Interviewer: The target is the XylS/AraC family transcriptional activator of the 4-hydroxyphenylacetate 3-monooxygenase operon, from Enterobacteriaceae.

Target sequence: MEQLPGREHTLTLLAQAVFTLLLRNAKLDDHAASGMRGELKLFQRFNMLIESHFHQHWTVPDYANELHITESRLTDICRRFANRPPKRLIFDRQLREAKRLLLFSDNAVNNIAWQLGFKDPAYFARFFNRLVGCSPSAYRAKKVPVT

Starting minibinder: GRDELLRLYREVAALLVAAVEPVDRADLEEDFQEQYEELVRKGASKQEIYNGIEDLVFDVFNLYEVSEEDKARILALKEKARRVVQ

Predicted starting complex, target first:
């Protein structure tokens, strides 16, 4: 009487079932993870492109075209990874450089505007004030010499 | 006067929103509505309202491709606003 053959057969079937489930779960996890890594890479490339082109005033379509994706997909990626639309990420980089030049150089505000690719310094000043909350000149005044 | 410039502000904003891809419209509408409400709340002068119209146009033209037809319509309204402020 075979007391153990059914036990070994049952263990083999259970191992096969567990292995099958692990393979299915790994494939689903791998596909989801691969999609997420692909979108993260696109988001990282977008930020690298902003760094290279923010002073040239590339449009949102220009960035999407360089990434070989639709503007809609770029917007979705930026919302997912930064909780912001693409235009805000571009603005943030322009403003960060404007702040740096205002605090750490003696460049005239008009020259800073031109250096950042703004054709109209009056617009630059209003743009800065609207997004930062004070004029470029007022922002620069934060470095007033201490006596 | 001032009321006419506020009406032109909203007309320019509407044309700008229509000139961009659908995915961008909601963000622009929100930004433009906030800017409009600030102008009204502070009792902005005619010159300040006109500067606001200019800012809308520059924001969109710097960030989005706008057809030549839409540019012509938008710039015509901006010029109309400029004449009102004079």
């Amino acid at each position: 009487m075979e007391q153990l053959p059914g036990r070994e057969h049952t263990l083999t079937l259970l191992a096969q079932a567990v292995f099958t489930l692990l393979l299915r779960n790994a494939k689903l996890d791998d596909h989801a993870a691969s999609g997420m890594r692909g979108e993260l890479k696109l988001f990282q490339r977008f930020n690298m492109l902003i760094e290279s082109h923010f002073h040239q005033h590339w449009t949102v379509p220009d960035y999407a075209n360089e990434l070989h994706i639709t503007e809609s997909r770029l917007t979705d990626i930026c919302r997912r990874f930064a909780n912001r639309p693409p235009k805000r990420l571009i603005f943030d980089r322009q403003l960060r450089e404007a702040k740096r030049l205002l605090l750490f150089s003696d460049n005239a505000v008009n020259n800073i505007a031109w250096q950042l690719g703004f054709k109209d310094p009056a617009y630059f000043a209003r743009f800065f004030n609207r997004l930062v909350g004070c004029s470029p000149s007022a922002y620069r005044a934060k470095k007033v010499p201490v006596t | 006067g001032r009321d006419e410039l506020l009406r032109l502000y909203r007309e320019v904003a509407a044309l700008l929103v229509a000139a961009v891809e659908p995915v961008d419209r909601a963000d622009l509408e929100e930004d433009f509505q906030e800017q409009y409400e600030e102008l009204v709340r502070k009792g902005a002068s005619k010159q300040e309202i006109y500067n606001g119209i200019e800012d809308l146009v520059f924001d969109v033209f710097n960030l989005y491709e706008v057809s030549e037809e839409d540019k012509a319509r938008i710039l015509a309204l901006k010029e109309k606003a400029r004449r009102v402020v004079q």

Designer: Every structure and outcome here is a computed prediction, not a measurement.

Interviewer: What does the binder mutation D27I do?

Designer: Predicted affinity decreases sharply. Asp27, on binder helix 2, forms a salt bridge with target Arg79 and rests against Pro85. Isoleucine cannot pair with that charge, which may be why the variant has no reliable placement.

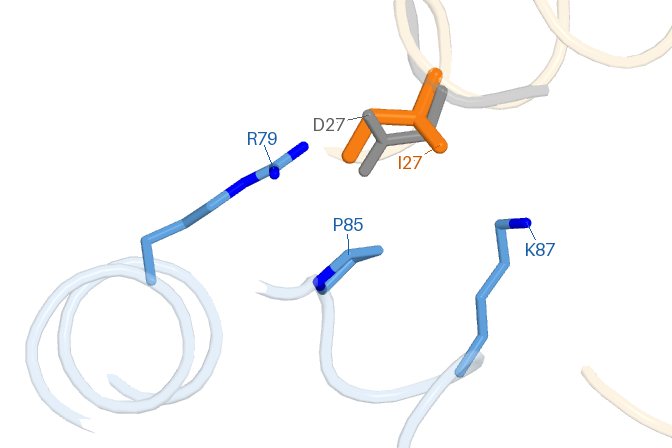
D27I overlaid on the earlier pose near target Arg79 and Pro85, with the old side chain gray, the new orange and target residues blue. These views use one predicted model apiece and draw its polar contacts as dashes; a bond that most other predictions lack is treated as absent in the text.

Interviewer: And D59G?

Designer: It is predicted to bind far worse. Asp59, on binder helix 3, hydrogen-bonds to target Tyr123 and pairs with Arg130. Glycine offers neither interaction and may loosen the helix; the binding geometry becomes uncertain.

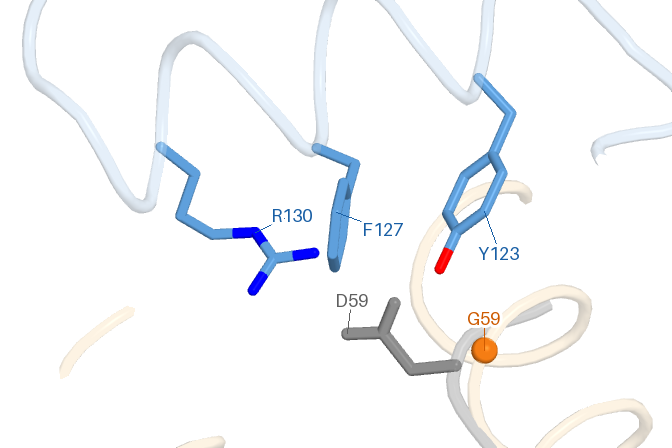
D59G on the earlier pose, near target Tyr123 and Arg130.

Interviewer: What about N51D?

Designer: Predicted affinity is essentially unchanged, so asparagine stays. Either side chain on helix 3 lies against target Arg126, and the added charge yields no salt bridge. Binder Phe58 loses contact with target Asp120, at no evident net cost.

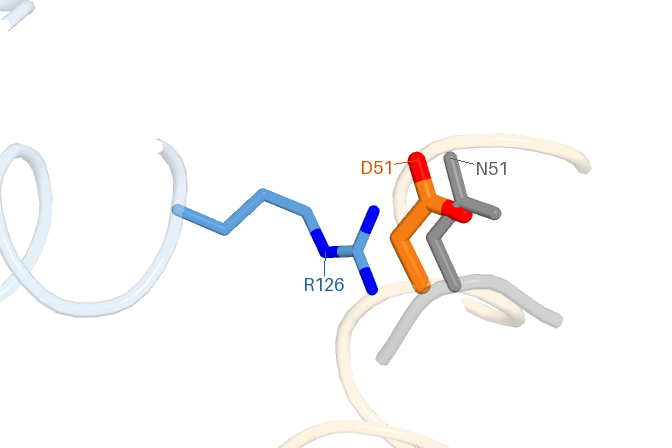
N51D beside target Arg126.

Interviewer: How does N62S fare?

Designer: Predicted affinity decreases greatly, and no convincing complex emerges. Asn62, on binder helix 3, only grazes target His57, Trp58, Thr59 and Tyr123, so its contacts don't explain the loss.

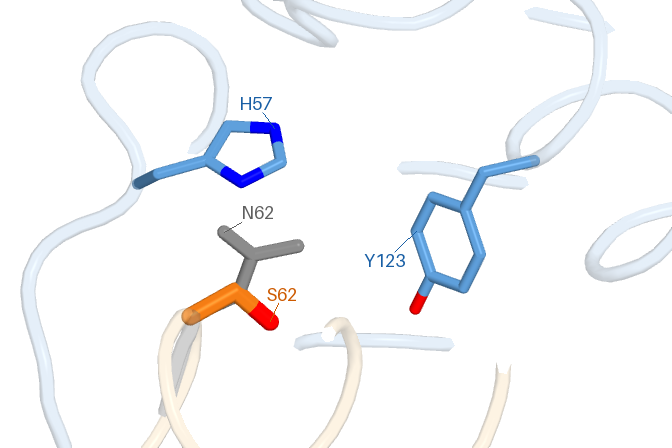
N62S on the earlier pose, near target His57 and Tyr123.

Interviewer: What happens with D55I/Y64D?

Designer: The pair is predicted to bind much worse, with no dependable pose. Asp55, on binder helix 3, touches target Tyr123 and forms a salt bridge with Arg126, while Tyr64, in the following binder loop, covers target Val60. Losing either the charge pair or the nonpolar contact could be responsible.

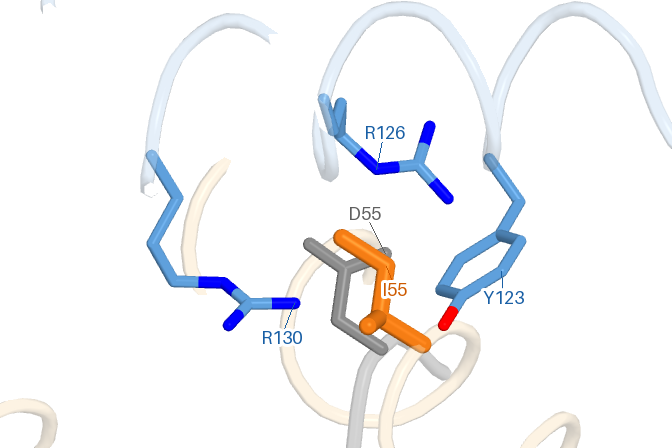
D55I on the earlier pose, near target Tyr123 and Arg126.

Interviewer: And D59L/L63I?

Designer: Predicted affinity decreases steeply, leaving the pose unresolved. Leu63, ending binder helix 3, nestles against target Lys87, Ile90 and Phe91, and its backbone hydrogen-bonds to that of Val60. Isoleucine's branching may fit poorly, but binder Asp59's polar interactions go too, so the causes are inseparable.

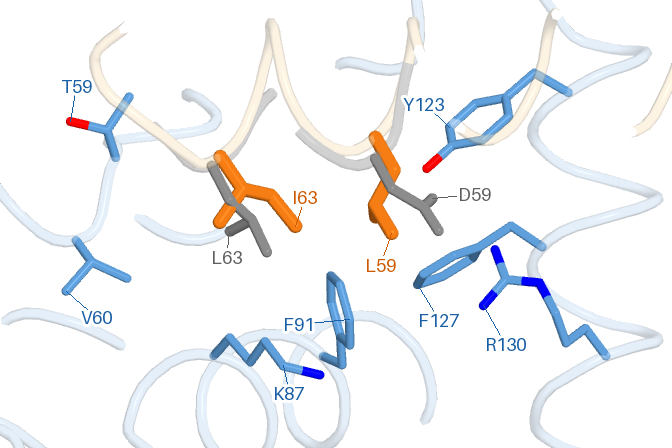
D59L/L63I on the earlier pose, near target Val60, Phe91 and Arg130.

Interviewer: What does L63R/E65S give?

Designer: A large decrease in predicted affinity, and no trustworthy placement. Arginine at binder position 63 would bring positive charge toward target Lys87 and nonpolar Phe91. Serine removes the binder loop's Glu65 from beside acidic target Asp62, which seems harmless, though this step cannot isolate it.

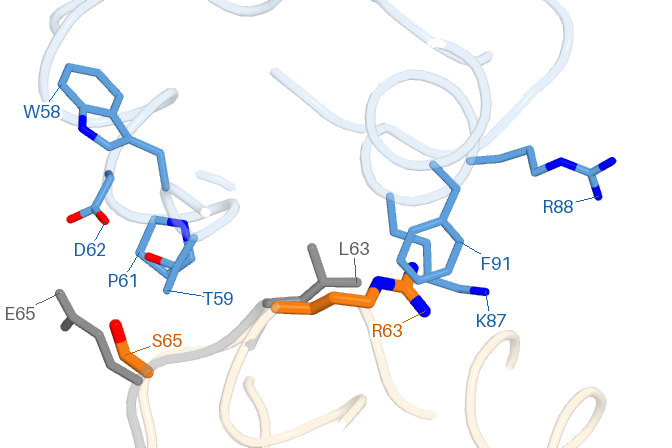
L63R/E65S on the earlier pose, near target Asp62, Lys87 and Phe91.

Interviewer: What about E65R?

Designer: Predicted affinity increases greatly, and this becomes the working design. Both side chains lean on target Pro61, but where glutamate faces the like charge of target Asp62, arginine forms a salt bridge. Turning repulsion into attraction probably explains the gain.

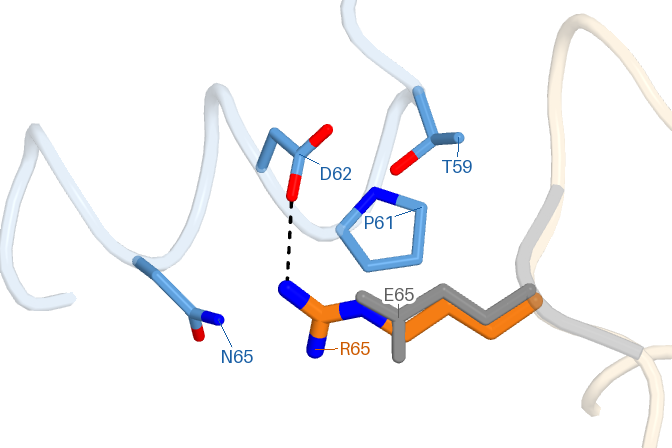
E65R beside target Pro61 and Asp62.

Interviewer: From there, L63N/R65I?

Designer: It is predicted to bind far worse and cannot be placed with confidence. Asparagine puts a polar group where binder Leu63 meets target Phe91, and isoleucine gives up the bridge to target Asp62. Either could hurt.

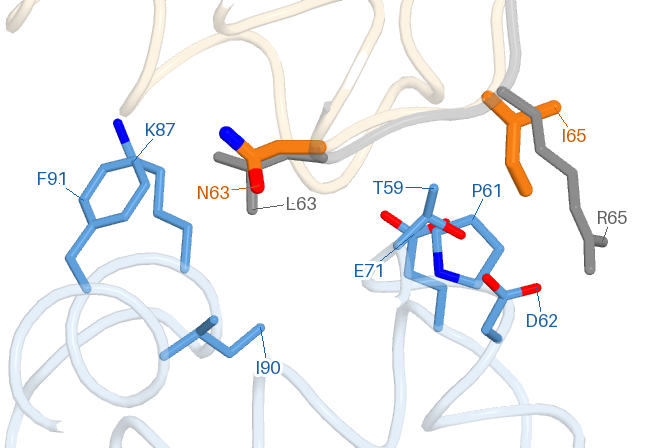
L63N/R65I on the earlier pose, near target Asp62 and Phe91.

Interviewer: How does D24H compare?

Designer: It is predicted to bind better and joins E65R in the working design. Asp24, on binder helix 2, sits near another acid, target Glu71. Histidine hydrogen-bonds to that glutamate, apparently replacing a repulsion with a favorable contact.

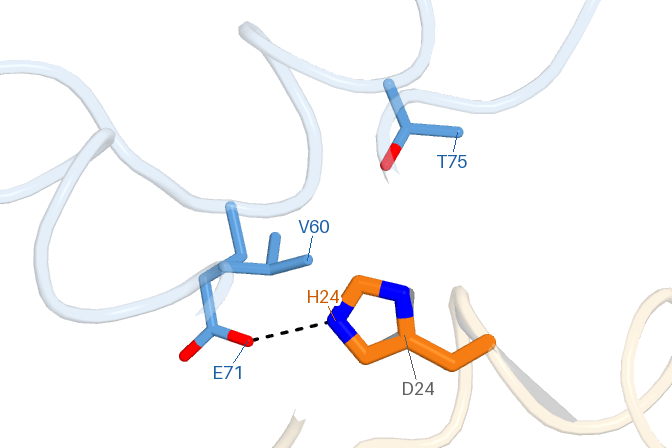
D24H beside target Glu71 and Thr75.

Interviewer: And D55W?

Designer: Predicted affinity decreases sharply, and the docking is uncertain. Tryptophan cannot reproduce binder Asp55's salt bridge with target Arg126 and may crowd Tyr123. With the earlier step containing D55I, this suggests the site prefers a small acid.

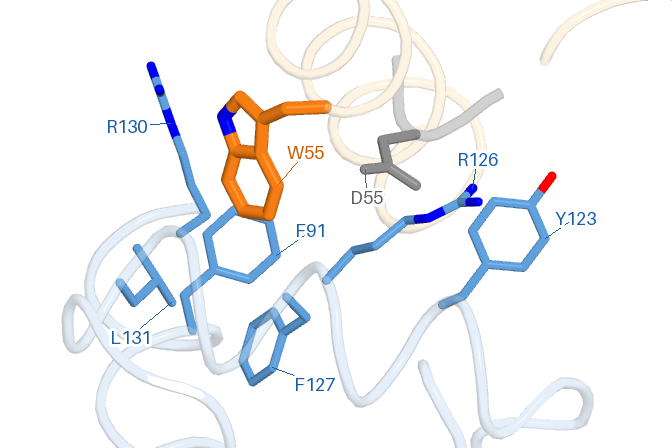
D55W among target Tyr123, Arg126 and Arg130.

Interviewer: What comes of L28Y?

Designer: The variant is predicted to bind much worse. Leu28, on binder helix 2, now only brushes target Lys87, whereas tyrosine presses against it. Binder Leu63 gains contact with target Ile90, and binder Tyr64 replaces Arg65 against target Pro61. The larger ring may shift the fit, but these contacts don't clearly explain the loss.

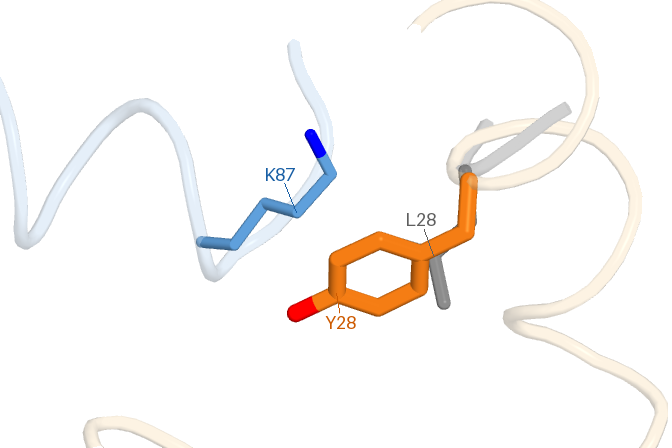
L28Y beside target Lys87.

Interviewer: And L63P/R65E?

Designer: Predicted affinity decreases heavily, with no credible bound arrangement. Proline may distort the binder backbone where it bonds to target Val60, while glutamate returns a negative charge to the vicinity of target Asp62. Their shares are unknown.

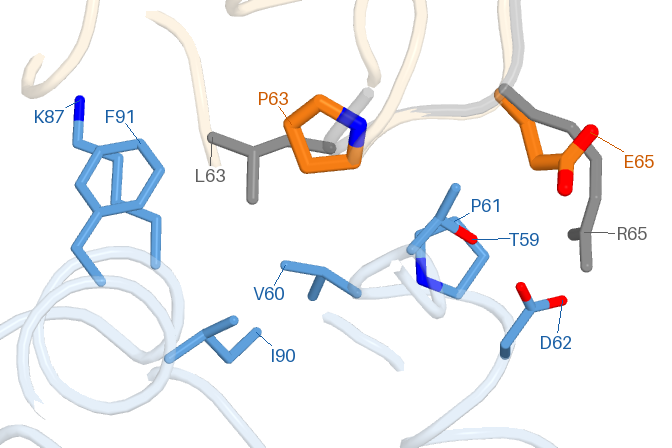
L63P/R65E on the earlier pose, near target Val60 and Asp62.

Interviewer: What does Y64E do?

Designer: It is predicted to bind far worse, and its position on the target is unclear. Binder Tyr64 shelters target Val60, and a carboxylate is presumably a poor substitute for an aromatic ring against that nonpolar side chain.

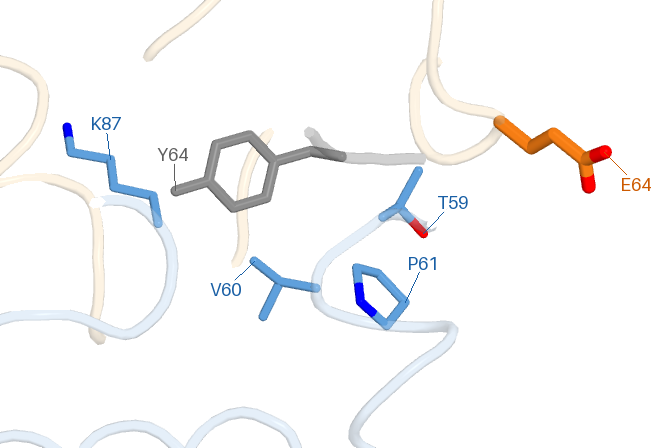
Y64E on the earlier pose, near target Val60 and Pro61.

Interviewer: How about D27W?

Designer: There is a large decrease in predicted affinity. Tryptophan keeps the contact with target Pro85 but loses the salt bridge to Arg79. Since isoleucine also fares badly, hydrophobic bulk seems unable to replace this aspartate.

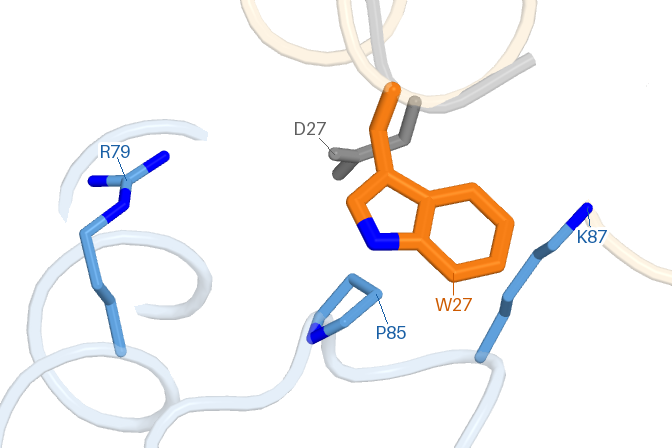
D27W beside target Arg79 and Pro85.

Interviewer: And D31N/D59S?

Designer: Together they are predicted to bind much worse, without a settled pose. Asp31, on binder helix 2, pairs with target Lys87, and binder Asp59 with target Arg130. Neutralizing both probably leaves this basic patch poorly matched, though neither mutation is tested alone.

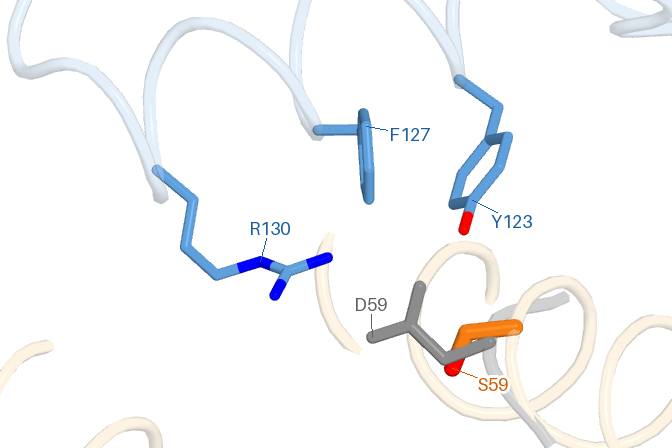
D59S on the earlier pose, near target Tyr123 and Arg130.

Interviewer: What follows from N51G?

Designer: Predicted affinity decreases. Binder Asn51 rests against target Arg126, which glycine hardly reaches. Lost packing or a more flexible helix could explain why glycine costs something where aspartate doesn't.

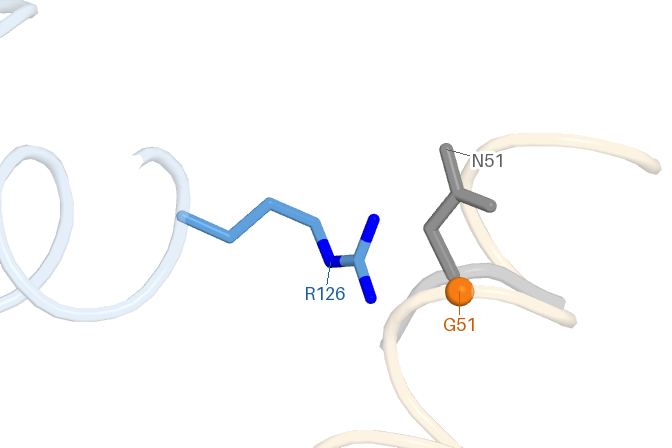
N51G beside target Arg126.

Interviewer: What about F58Y/D59E?

Designer: Predicted affinity increases, and both enter the working design. Phe58, on binder helix 3, contacts target Asp120 and Tyr123; tyrosine keeps the latter and hydrogen-bonds to the backbone of target Lys119. The longer binder Glu59 gives up target Tyr123, but bridges Lys87 as well as Arg130 and touches Phe91. Binder Glu54 also no longer sits close to the like-charged target Asp120. Either mutation could supply the gain.

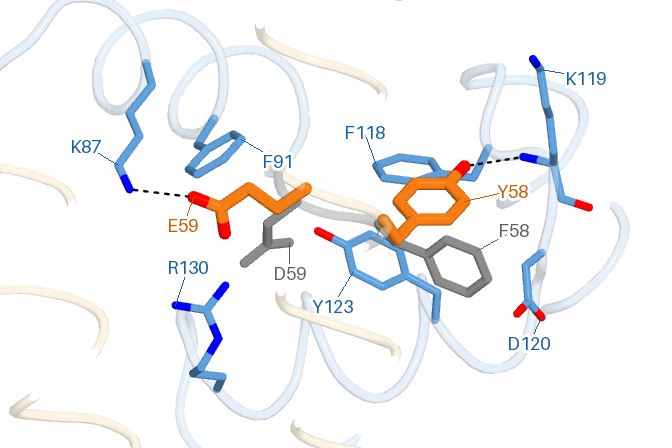
F58Y/D59E among target Lys87, Phe91, Lys119, Tyr123 and Arg130.

Interviewer: And Q35I?

Designer: Predicted affinity stays about level, so glutamine remains. Both side chains reach from helix 2 to target Arg130, suggesting this contact doesn't need the amide.

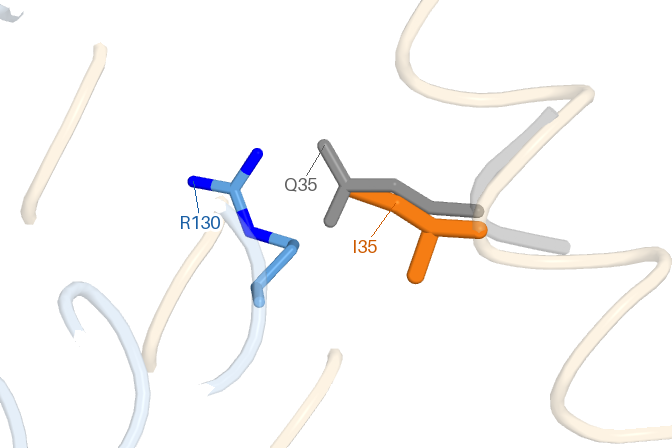
Q35I beside target Arg130.

Interviewer: Which design comes out best overall?

Designer: The one carrying D24H/F58Y/D59E/E65R. It is predicted to bind far better than the start, with a confidently modelled interface.

Its sequence: GRDELLRLYREVAALLVAAVEPVHRADLEEDFQEQYEELVRKGASKQEIYNGIEDLVYEVFNLYRVSEEDKARILALKEKARRVVQ

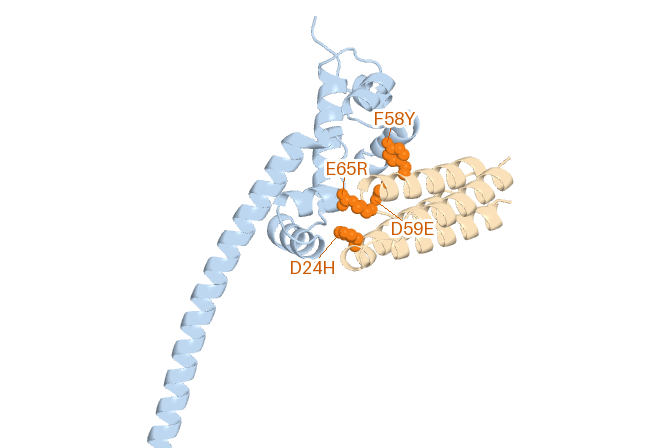
The whole final complex, with the target pale blue, the binder pale orange and side chains that differ from the start as orange spheres.

Interviewer: So what does this target want from a binder?

Designer: The predictions favor matching its charges patch by patch. Binder acids at 31, 55 and 59 meet target Lys87, Arg126 and Arg130. The target's own acids prefer a positive or hydrogen-bonding partner: binder Arg65 for target Asp62, and binder His24 for target Glu71. The match is imperfect, since binder Glu21 ends up near that same glutamate.

For packing, they favor binder Leu63 against target Lys87 and Phe91, with its backbone bond to Val60, and binder Tyr64 over that valine. Binder Tyr58, tested only alongside Glu59, combines aromatic contact with a hydrogen bond to the target backbone.

They also favor keeping binder Leu28 and Asn62, despite their sparse contacts, and Asp27, although its salt bridge is absent from the final model. Binder positions 35 and 51 tolerate isoleucine and aspartate respectively. The changes to avoid, by these predictions, are hydrophobic replacements at 27 or 55, glycine at 51 or 59, and acids at 24, 64 or 65.